# Nanobody swaps against a PTS EIIB type-3 domain-containing protein

The target is a PTS EIIB type-3 domain-containing protein from Eubacteriales.

Target sequence: MKIYLFCSGGFSTSLLANKMSEAYKDKGRSDVTVEAMDFGSLDSVIEEADVIVLAPQIAWAKEQVEEDYPGKKVYLLTIQEFGSMDGNMIVEKIEKGE

Starting nanobody: EVQLVESGGGLVQTGDSLRLSCAASGSLSDVKWMAWFRQAPGKQRELVARVMNDGRKRYADFAKVRFTISRDTAKQTVYLQMSSLRPEDTAVYYCAVNANQRLYWGQGTQVTVSS

This is the structural model for those sequences.
């Protein structure tokens, strides 16, 4: 399962992506990868992406992604969720919605 | 380095028209789309209109009738023609370009519509 976490330039989401990866590993899910990317690169990974996670700074992107790529799973993090850097909480949110 | 420069904002009256322009300085390759977004105080930034590299256009519901996006590919410029402006259109308008596998933003131009 491939998860991509997106933001728009000037922000780093690598720390949160690492925490989510660790949370999945702790659950025994070594089949799950989480990568941080700039939103401008979405087209290069969309075919292989199973889950799209959006940082709150790009909240506008949720509707755009859902319309451009119907059927993709898209999660928009709240400011509180993103700021918490709680990988376990976010992983639980994703797993409940599958 | 790519920079986006918006122009054409200002203070206008209800019912007026404005044309926003956004020009890219620097080289753009692999352009996916160009767009206008807006952000009012205390609100999330929202899409106004987007034009794809193949010319397909998309408008937010509030913009479908009153606004027109267009571009001049040779000048690397995107335009937003706004008509029948209302006070609720008051916002900072941002140019955005998805090119070079990046998302570029302009600095924004203020549009203020008085009643």
């Amino acid at each position: 399962m491939k998860i991509y976490l997106f933001c728009s330039g000037g922000f780093s989401t690598s720390l949160l992506a690492n925490k989510m990866s660790e949370a999945y590993k702790d659950k025994g899910r070594s089949d799950v990868t989480v990568e941080a990317m700039d939103f401008g690169s979405l087209d290069s990974v969309i075919e292989e992406a199973d889950v799209i996670v959006l940082a709150p700074q790009i909240a506008w992107a949720k509707e755009q992604v859902e319309e451009d790529y119907p059927g993709k799973k898209v999660y928009l993090l709240t400011i509180q969720e993103f700021g918490s850097m709680d990988g376990n909480m976010i992983v639980e949110k994703i797993e409940k919605g599958e | 380095e790519v920079q986006l420069v918006e122009s054409g904002g200002g203070l206008v009256q209800t019912g007026d028209s404005l044309r926003l322009s956004c020009a890219a300085s620097g080289s753009l390759s692999d352009v996916k789309w160009m767009a206008w977004f807006r952000q009012a105080p205390g609100k999330q930034r929202e899409l106004v209109a987007r034009v794809m590299n193949d010319g397909r256009k998309r408008y937010a519901d509030f913009a479908k009738v009153r606004f027109t996006i267009s571009r001049d590919t040779a000048k690397q410029t995107v335009y937003l023609q706004m008509s029948s402006l209302r006070p609720e259109d008051t916002a900072v308008y941002y140019c955005a370009v998805n090119a070079n596998q990046r998302l570029y933003w302009g600095q924004g131009t203020q549009v203020t519509v008085s009643s």

Every structure and binding outcome described here is computed rather than measured.

## CDR3 and the neighbouring loops

Round 1 makes the binder swaps M52->F, Q101->R and R102->H (numbering is sequential along each chain). M52 has no lasting target contact, the Q101 backbone hydrogen-bonds to target S41, and R102 grazes target D38 and G40. This binder should bind far less avidly than the parent, meaning the best design so far, which stays in place unless a variant beats it. No reliable complex emerges, so contacts cannot explain the loss.

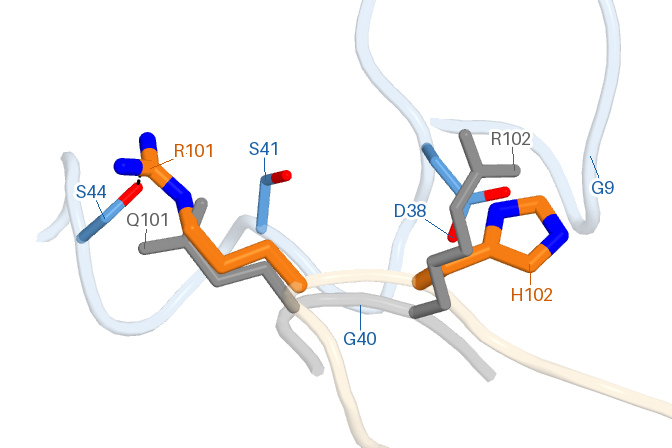
Q101->R and R102->H near target D38, G40 and S41, with old side chains gray, new ones orange and target residues blue. Dashes in these pictures mark polar contacts in a single prediction; the text follows the consensus of the predictions, so the two can differ.

Round 2 combines K32->N, R102->Y and L103->Q. In the parent, K32 brushes target D43, R102 skims target D38 and G40, and L103 rests on target W60. The predicted annotation for these swaps is affinity-reducing. The variant's placement is uncertain, but a polar glutamine may suit the tryptophan ring less well than leucine does.

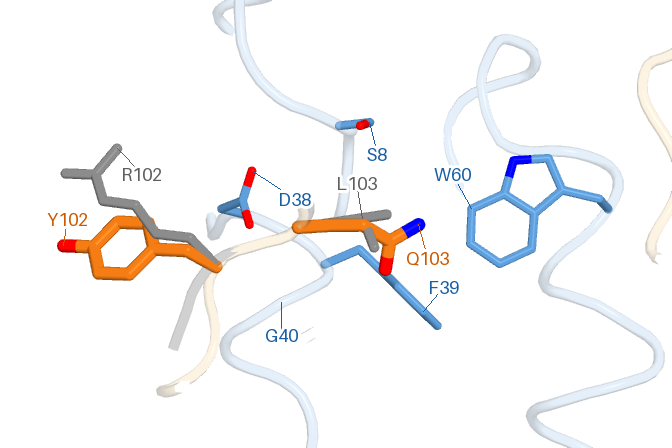
L103->Q and R102->Y, overlaid on the parent's pose, near target D38, F39 and W60.

Round 3 introduces R58->H, Q101->S and L103->Q. R58 forms salt bridges with target E63 and E67, while Q101 and L103 meet target S41 and W60, respectively. Judged against the parent, the variant's modelled hold is much looser. Its contacts are unresolved. Histidine is shorter than arginine and mostly uncharged, so lost salt bridges may add to the cost of a polar residue at binder position 103.

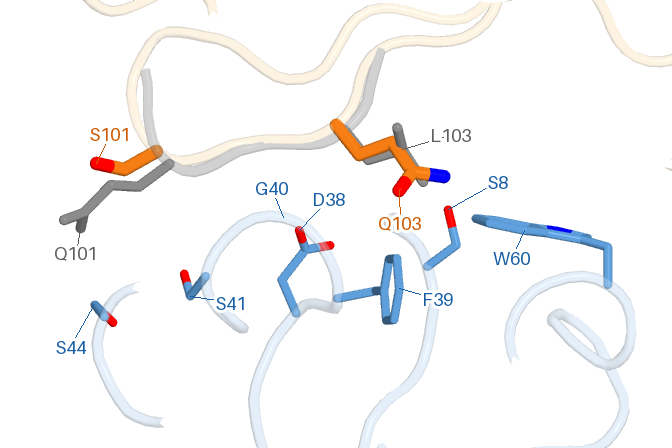
L103->Q and Q101->S, overlaid on the parent's pose, near target F39, S41 and W60.

Round 4 changes the same positions with R58->P, Q101->L and L103->P, again replacing partners of target E63, E67, S41 and W60. In simulations of the complex, this variant binds far less favorably than the parent. No dependable binding mode is found. Proline has no charge or backbone NH and restricts the chain, so it may disturb both the contacts and the loop shapes.

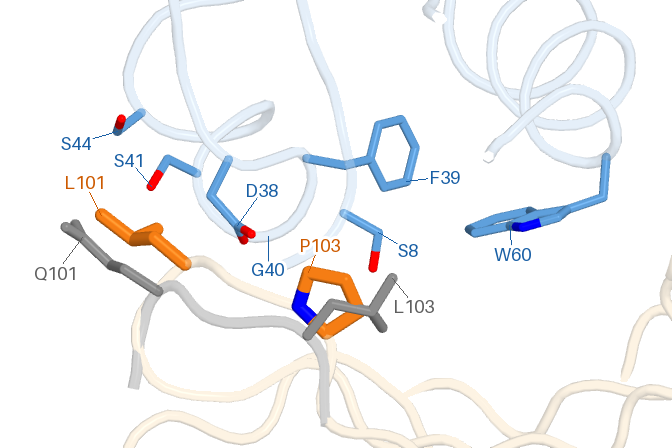
L103->P and Q101->L, superimposed on the parent's pose, beside target D38, S41 and W60.

## The patch around target D38 and S41

Round 5 tests S29->F, Q101->G and R102->H. S29 makes no persistent contact, Q101 bonds to target S41 through its backbone, and R102 lightly touches target D38 and G40. If these swaps were made, binding would be expected to suffer. The bound geometry is unclear, though glycine might make CDR3 too flexible to present its backbone well.

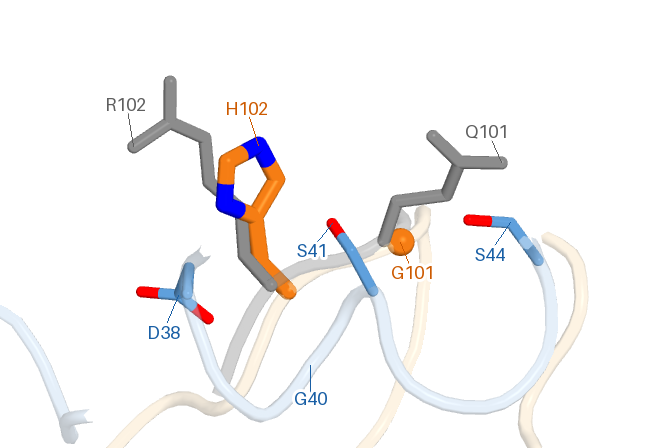
Q101->G and R102->H beside target D38, G40 and S41.

Round 6 tests S29->Y, Q101->K and R102->Y. The outgoing residues are again the unengaged S29, the Q101 that bonds to target S41, and the R102 that grazes target D38 and G40. With these swaps, the complex is predicted to form more readily, and the variant becomes the parent.

K101 keeps the backbone bond to target S41 and adds one between the two main chains. Y102 lies against target D38, while Y29 makes no regular contact. The broad tyrosine ring and the extra bond plausibly seat CDR3 better, but no single swap can take the credit. Y102 also appears in the unfavorable round 2, so its context matters.

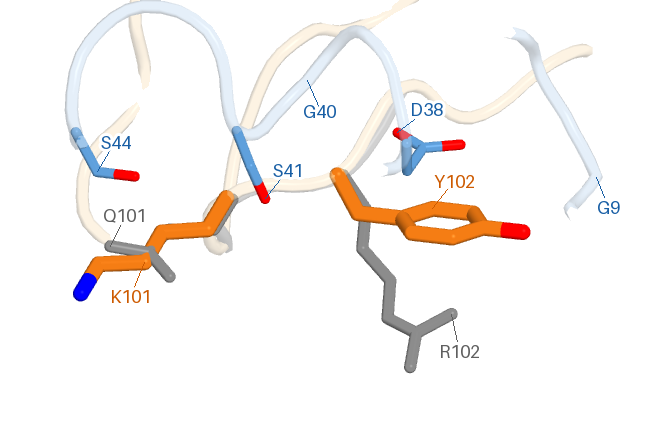
Q101->K and R102->Y beside target D38, G40 and S41.

Round 7 applies K57->I, K101->R and Y102->R. K57 has no stable contact, K101 makes backbone bonds with target S41, and Y102 leans on target D38. The resulting binder should bind less avidly than the parent. I57 stays unengaged, R101 keeps a bond to target S41 but loses the one between main chains, and R102 only skims target D38 and G40. This undoes contacts gained in round 6, supporting the inference that they matter.

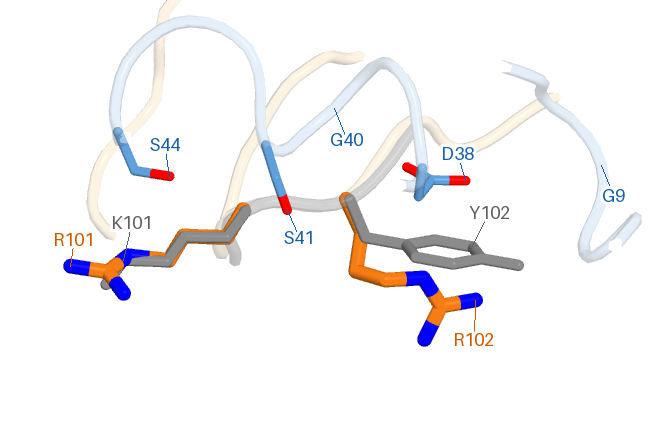
K101->R and Y102->R near target D38, G40 and S41.

Round 8 makes R58->K, Y102->A and L103->G. R58 pairs with target E63 and E67, and Y102 contacts target D38. L103 sits against target W60 and hydrogen-bonds to target D38 through its backbone. The computed annotation is strongly affinity-reducing. The variant cannot be placed with confidence. Lysine preserves the charge, but alanine and glycine probably strip away much of the CDR3 packing surface.

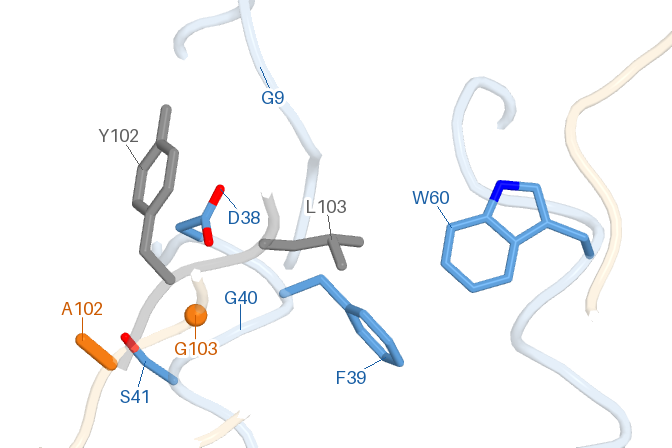
L103->G and Y102->A near target D38, F39 and W60.

## CDR2 and the target's acidic helix

Round 9 brings W33->M, R50->N and Y102->H. W33 brushes target F39 and Q64, R50 lies along target Q64 and forms a salt bridge with target D68, and Y102 meets target D38. Relative to the parent, the predicted hold is far looser. New contacts cannot be assigned, but a short, neutral asparagine cannot replace the salt bridge, and losing two large rings may also cost packing.

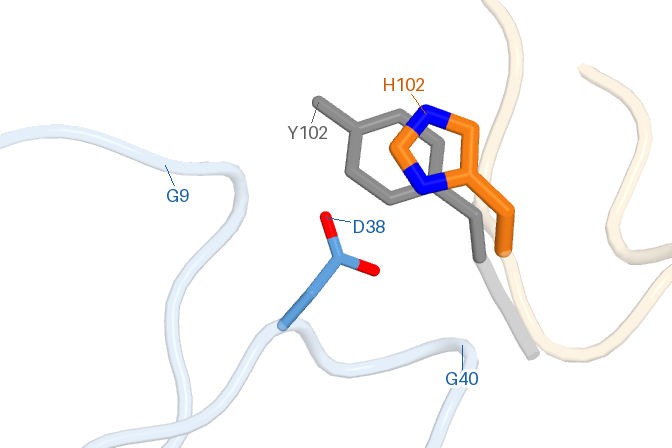
Y102->H beside target G9, D38 and G40.

Round 10 combines R50->Q, N98->Y and L103->M. R50 engages target Q64 and D68, N98 touches target G40 and hydrogen-bonds to its backbone, and L103 contacts target D38 and W60. In simulations, the variant binds much less favorably than the parent. It adopts no trustworthy pose. The lost charge is one possible cause, and crowding of target G40 by the bulky tyrosine is another.

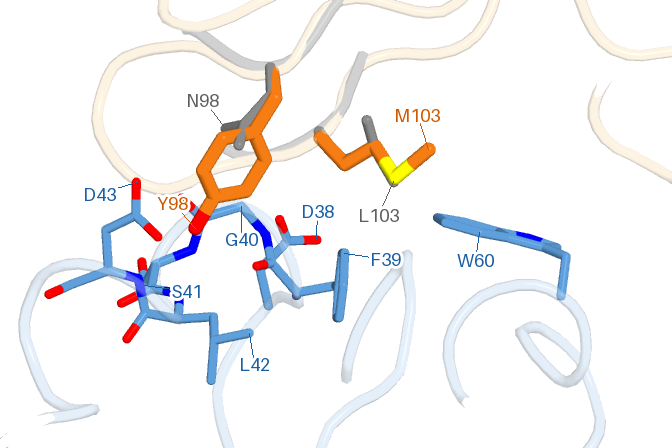
L103->M and N98->Y, overlaid on the parent's pose, near target F39, G40 and W60.

Round 11 introduces R50->H, R58->L and Y102->K. Between them, the two arginines pair with target E63, E67 and D68, while Y102 rests on target D38. Were these swaps made, binding is predicted to be severely compromised. No clear docking results. Removing both arginines probably leaves the acidic helix without charge partners, and a lysine near target D38 does not appear to compensate.

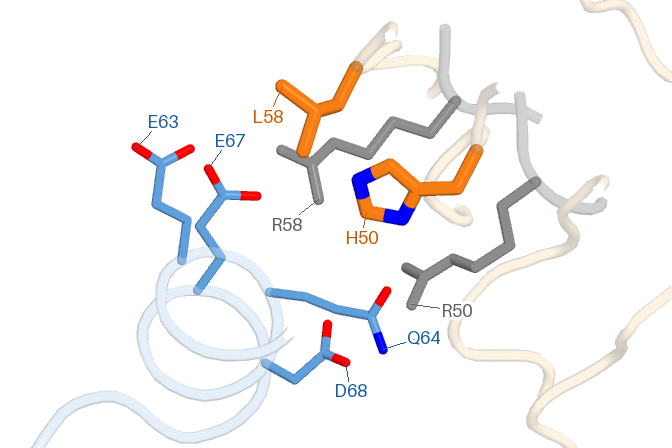
R50->H and R58->L facing target E63, Q64, E67 and D68.

## The surface around target G40, D43 and W60

Round 12 applies K32->R, K57->L and N98->V. K32 lies against target D43, K57 has no lasting contact, and N98 both touches and hydrogen-bonds to target G40. After these swaps, the complex is expected to form more readily, and all three pass into the new parent.

R32 still contacts target D43, and L57 remains unengaged. V98 gives up the hydrogen bond but stays against target G40. Elsewhere, binder W33 gains packing with target W60, and binder K101 with target S41. A compact valine may fit the surface that glycine leaves open and let its neighbours settle closer, although its effect is not isolated.

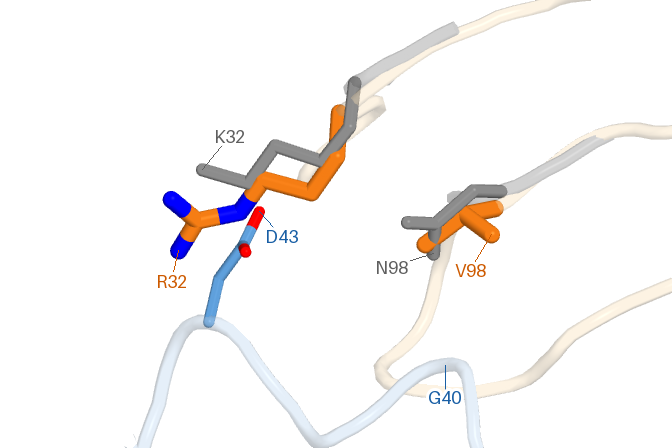
K32->R and N98->V beside target G40 and D43.

Round 13 tests R32->S, K101->R and Y102->L, at positions that contact target D43, S41 and D38, respectively. This binder should bind less avidly than the parent. Yet S32 hydrogen-bonds to target D43, R101 keeps the backbone bonds to target S41 and adds a bond to target S44, and L102 still meets target D38. The contacts do not clearly explain the decline, though lost packing at target D43 and S41 may outweigh the new bonds.

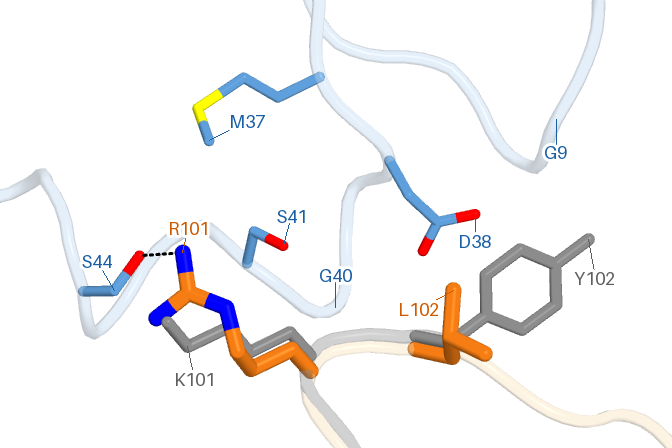
K101->R and Y102->L near target D38, S41 and S44.

Round 14 makes W33->T, V98->T and Y102->H. The outgoing side chains lie against target W60, G40 and D38, in that order. The predicted annotation is sharply affinity-reducing. The modelled arrangement is too uncertain to interpret. Threonine offers little of tryptophan's surface and adds polarity in place of valine, so weaker hydrophobic packing is a plausible cause.

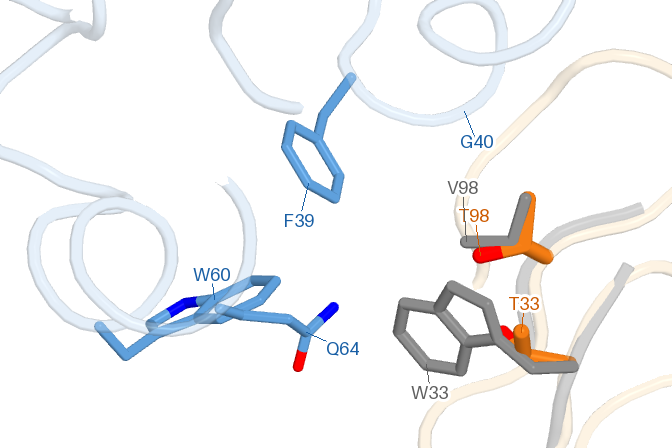
W33->T and V98->T, superimposed on the parent's pose, near target F39, G40 and W60.

Round 15 brings R58->N, V98->H and Y102->K. In this parent, R58 forms a salt bridge with target E67, V98 covers target G40, and Y102 contacts target D38. Judged against the parent, the computed hold is much looser. No convincing complex is obtained. The missing salt bridge, a larger polar group over target G40 and the loss of the tyrosine ring could each contribute.

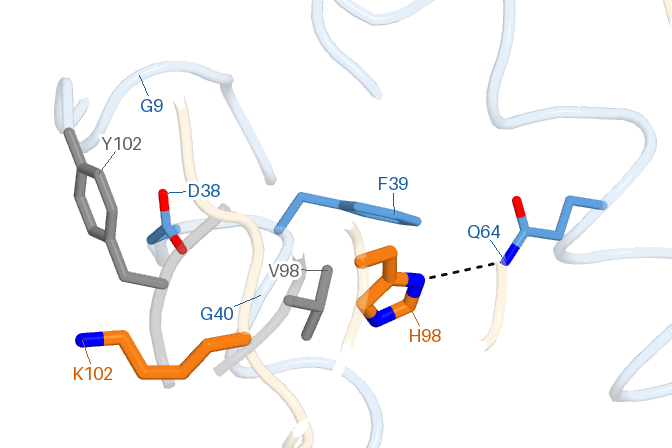
V98->H and Y102->K near target D38, F39 and G40.

Round 16 combines R50->N, K101->H and L103->S. R50 engages target Q64 and D68, K101 meets target S41, and L103 nestles against target F39 and W60 while its backbone bonds to target D38. In simulations, the variant binds far less favorably than the parent. Its position is unresolved, but it probably forfeits both a salt bridge and a hydrophobic anchor.

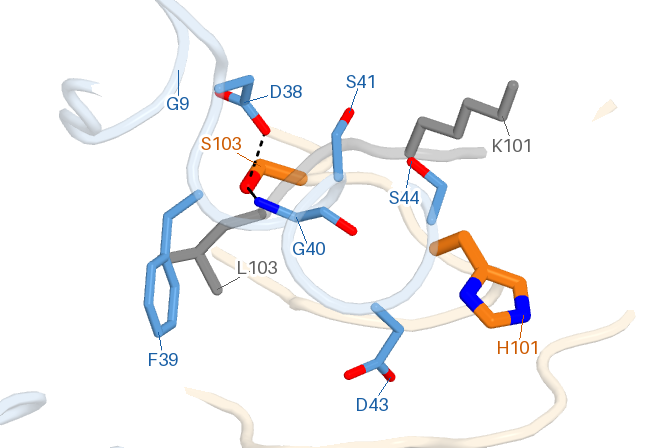
L103->S and K101->H beside target D38, F39 and S41.

## The assembled interface

The best design overall comes from round 12 and carries S29->Y, K32->R, K57->L, N98->V, Q101->K and R102->Y. It is predicted to bind far better than the starting nanobody, with moderate confidence in the modelled interface.

Final nanobody: EVQLVESGGGLVQTGDSLRLSCAASGSLYDVRWMAWFRQAPGKQRELVARVMNDGRLRYADFAKVRFTISRDTAKQTVYLQMSSLRPEDTAVYYCAVVANKYLYWGQGTQVTVSS

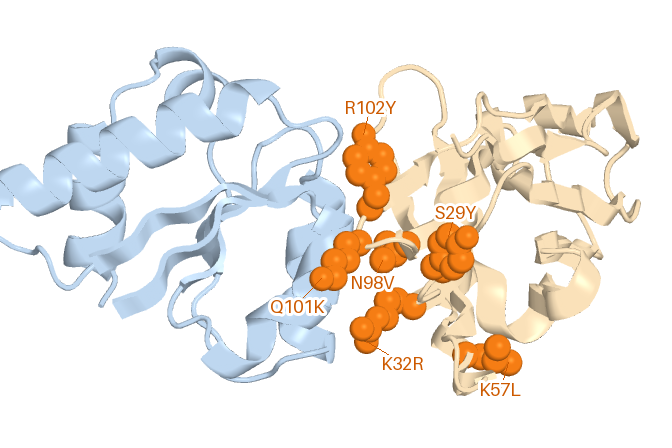
The whole final complex, with the target pale blue, the binder pale orange and side chains that differ from the start as orange spheres.

## What the target wants from a binder

Because the swaps always come in groups, preferences at single positions are inferences. The predictions favor hydrophobic cover for target W60, supplied by binder W33, F37, L103 and W105, with L103 also reaching target F39. They favor long, positive side chains opposite the acidic helix, where binder R50 pairs with target D68 and binder R58 with target E67.

Along target D38 to D43, the favored binder has a tyrosine at 102 against target D38, a compact valine at 98 over target G40, a lysine at 101 whose backbone bonds to target S41, and an arginine at 32 against target D43. Binder positions 29 and 57 show no direct role.

The predictions disfavor combinations that remove the CDR2 arginines, shrink binder W33 or Y102, put a bulky ring at binder position 98, or replace binder L103. They also caution against giving up close packing just to gain hydrogen bonds.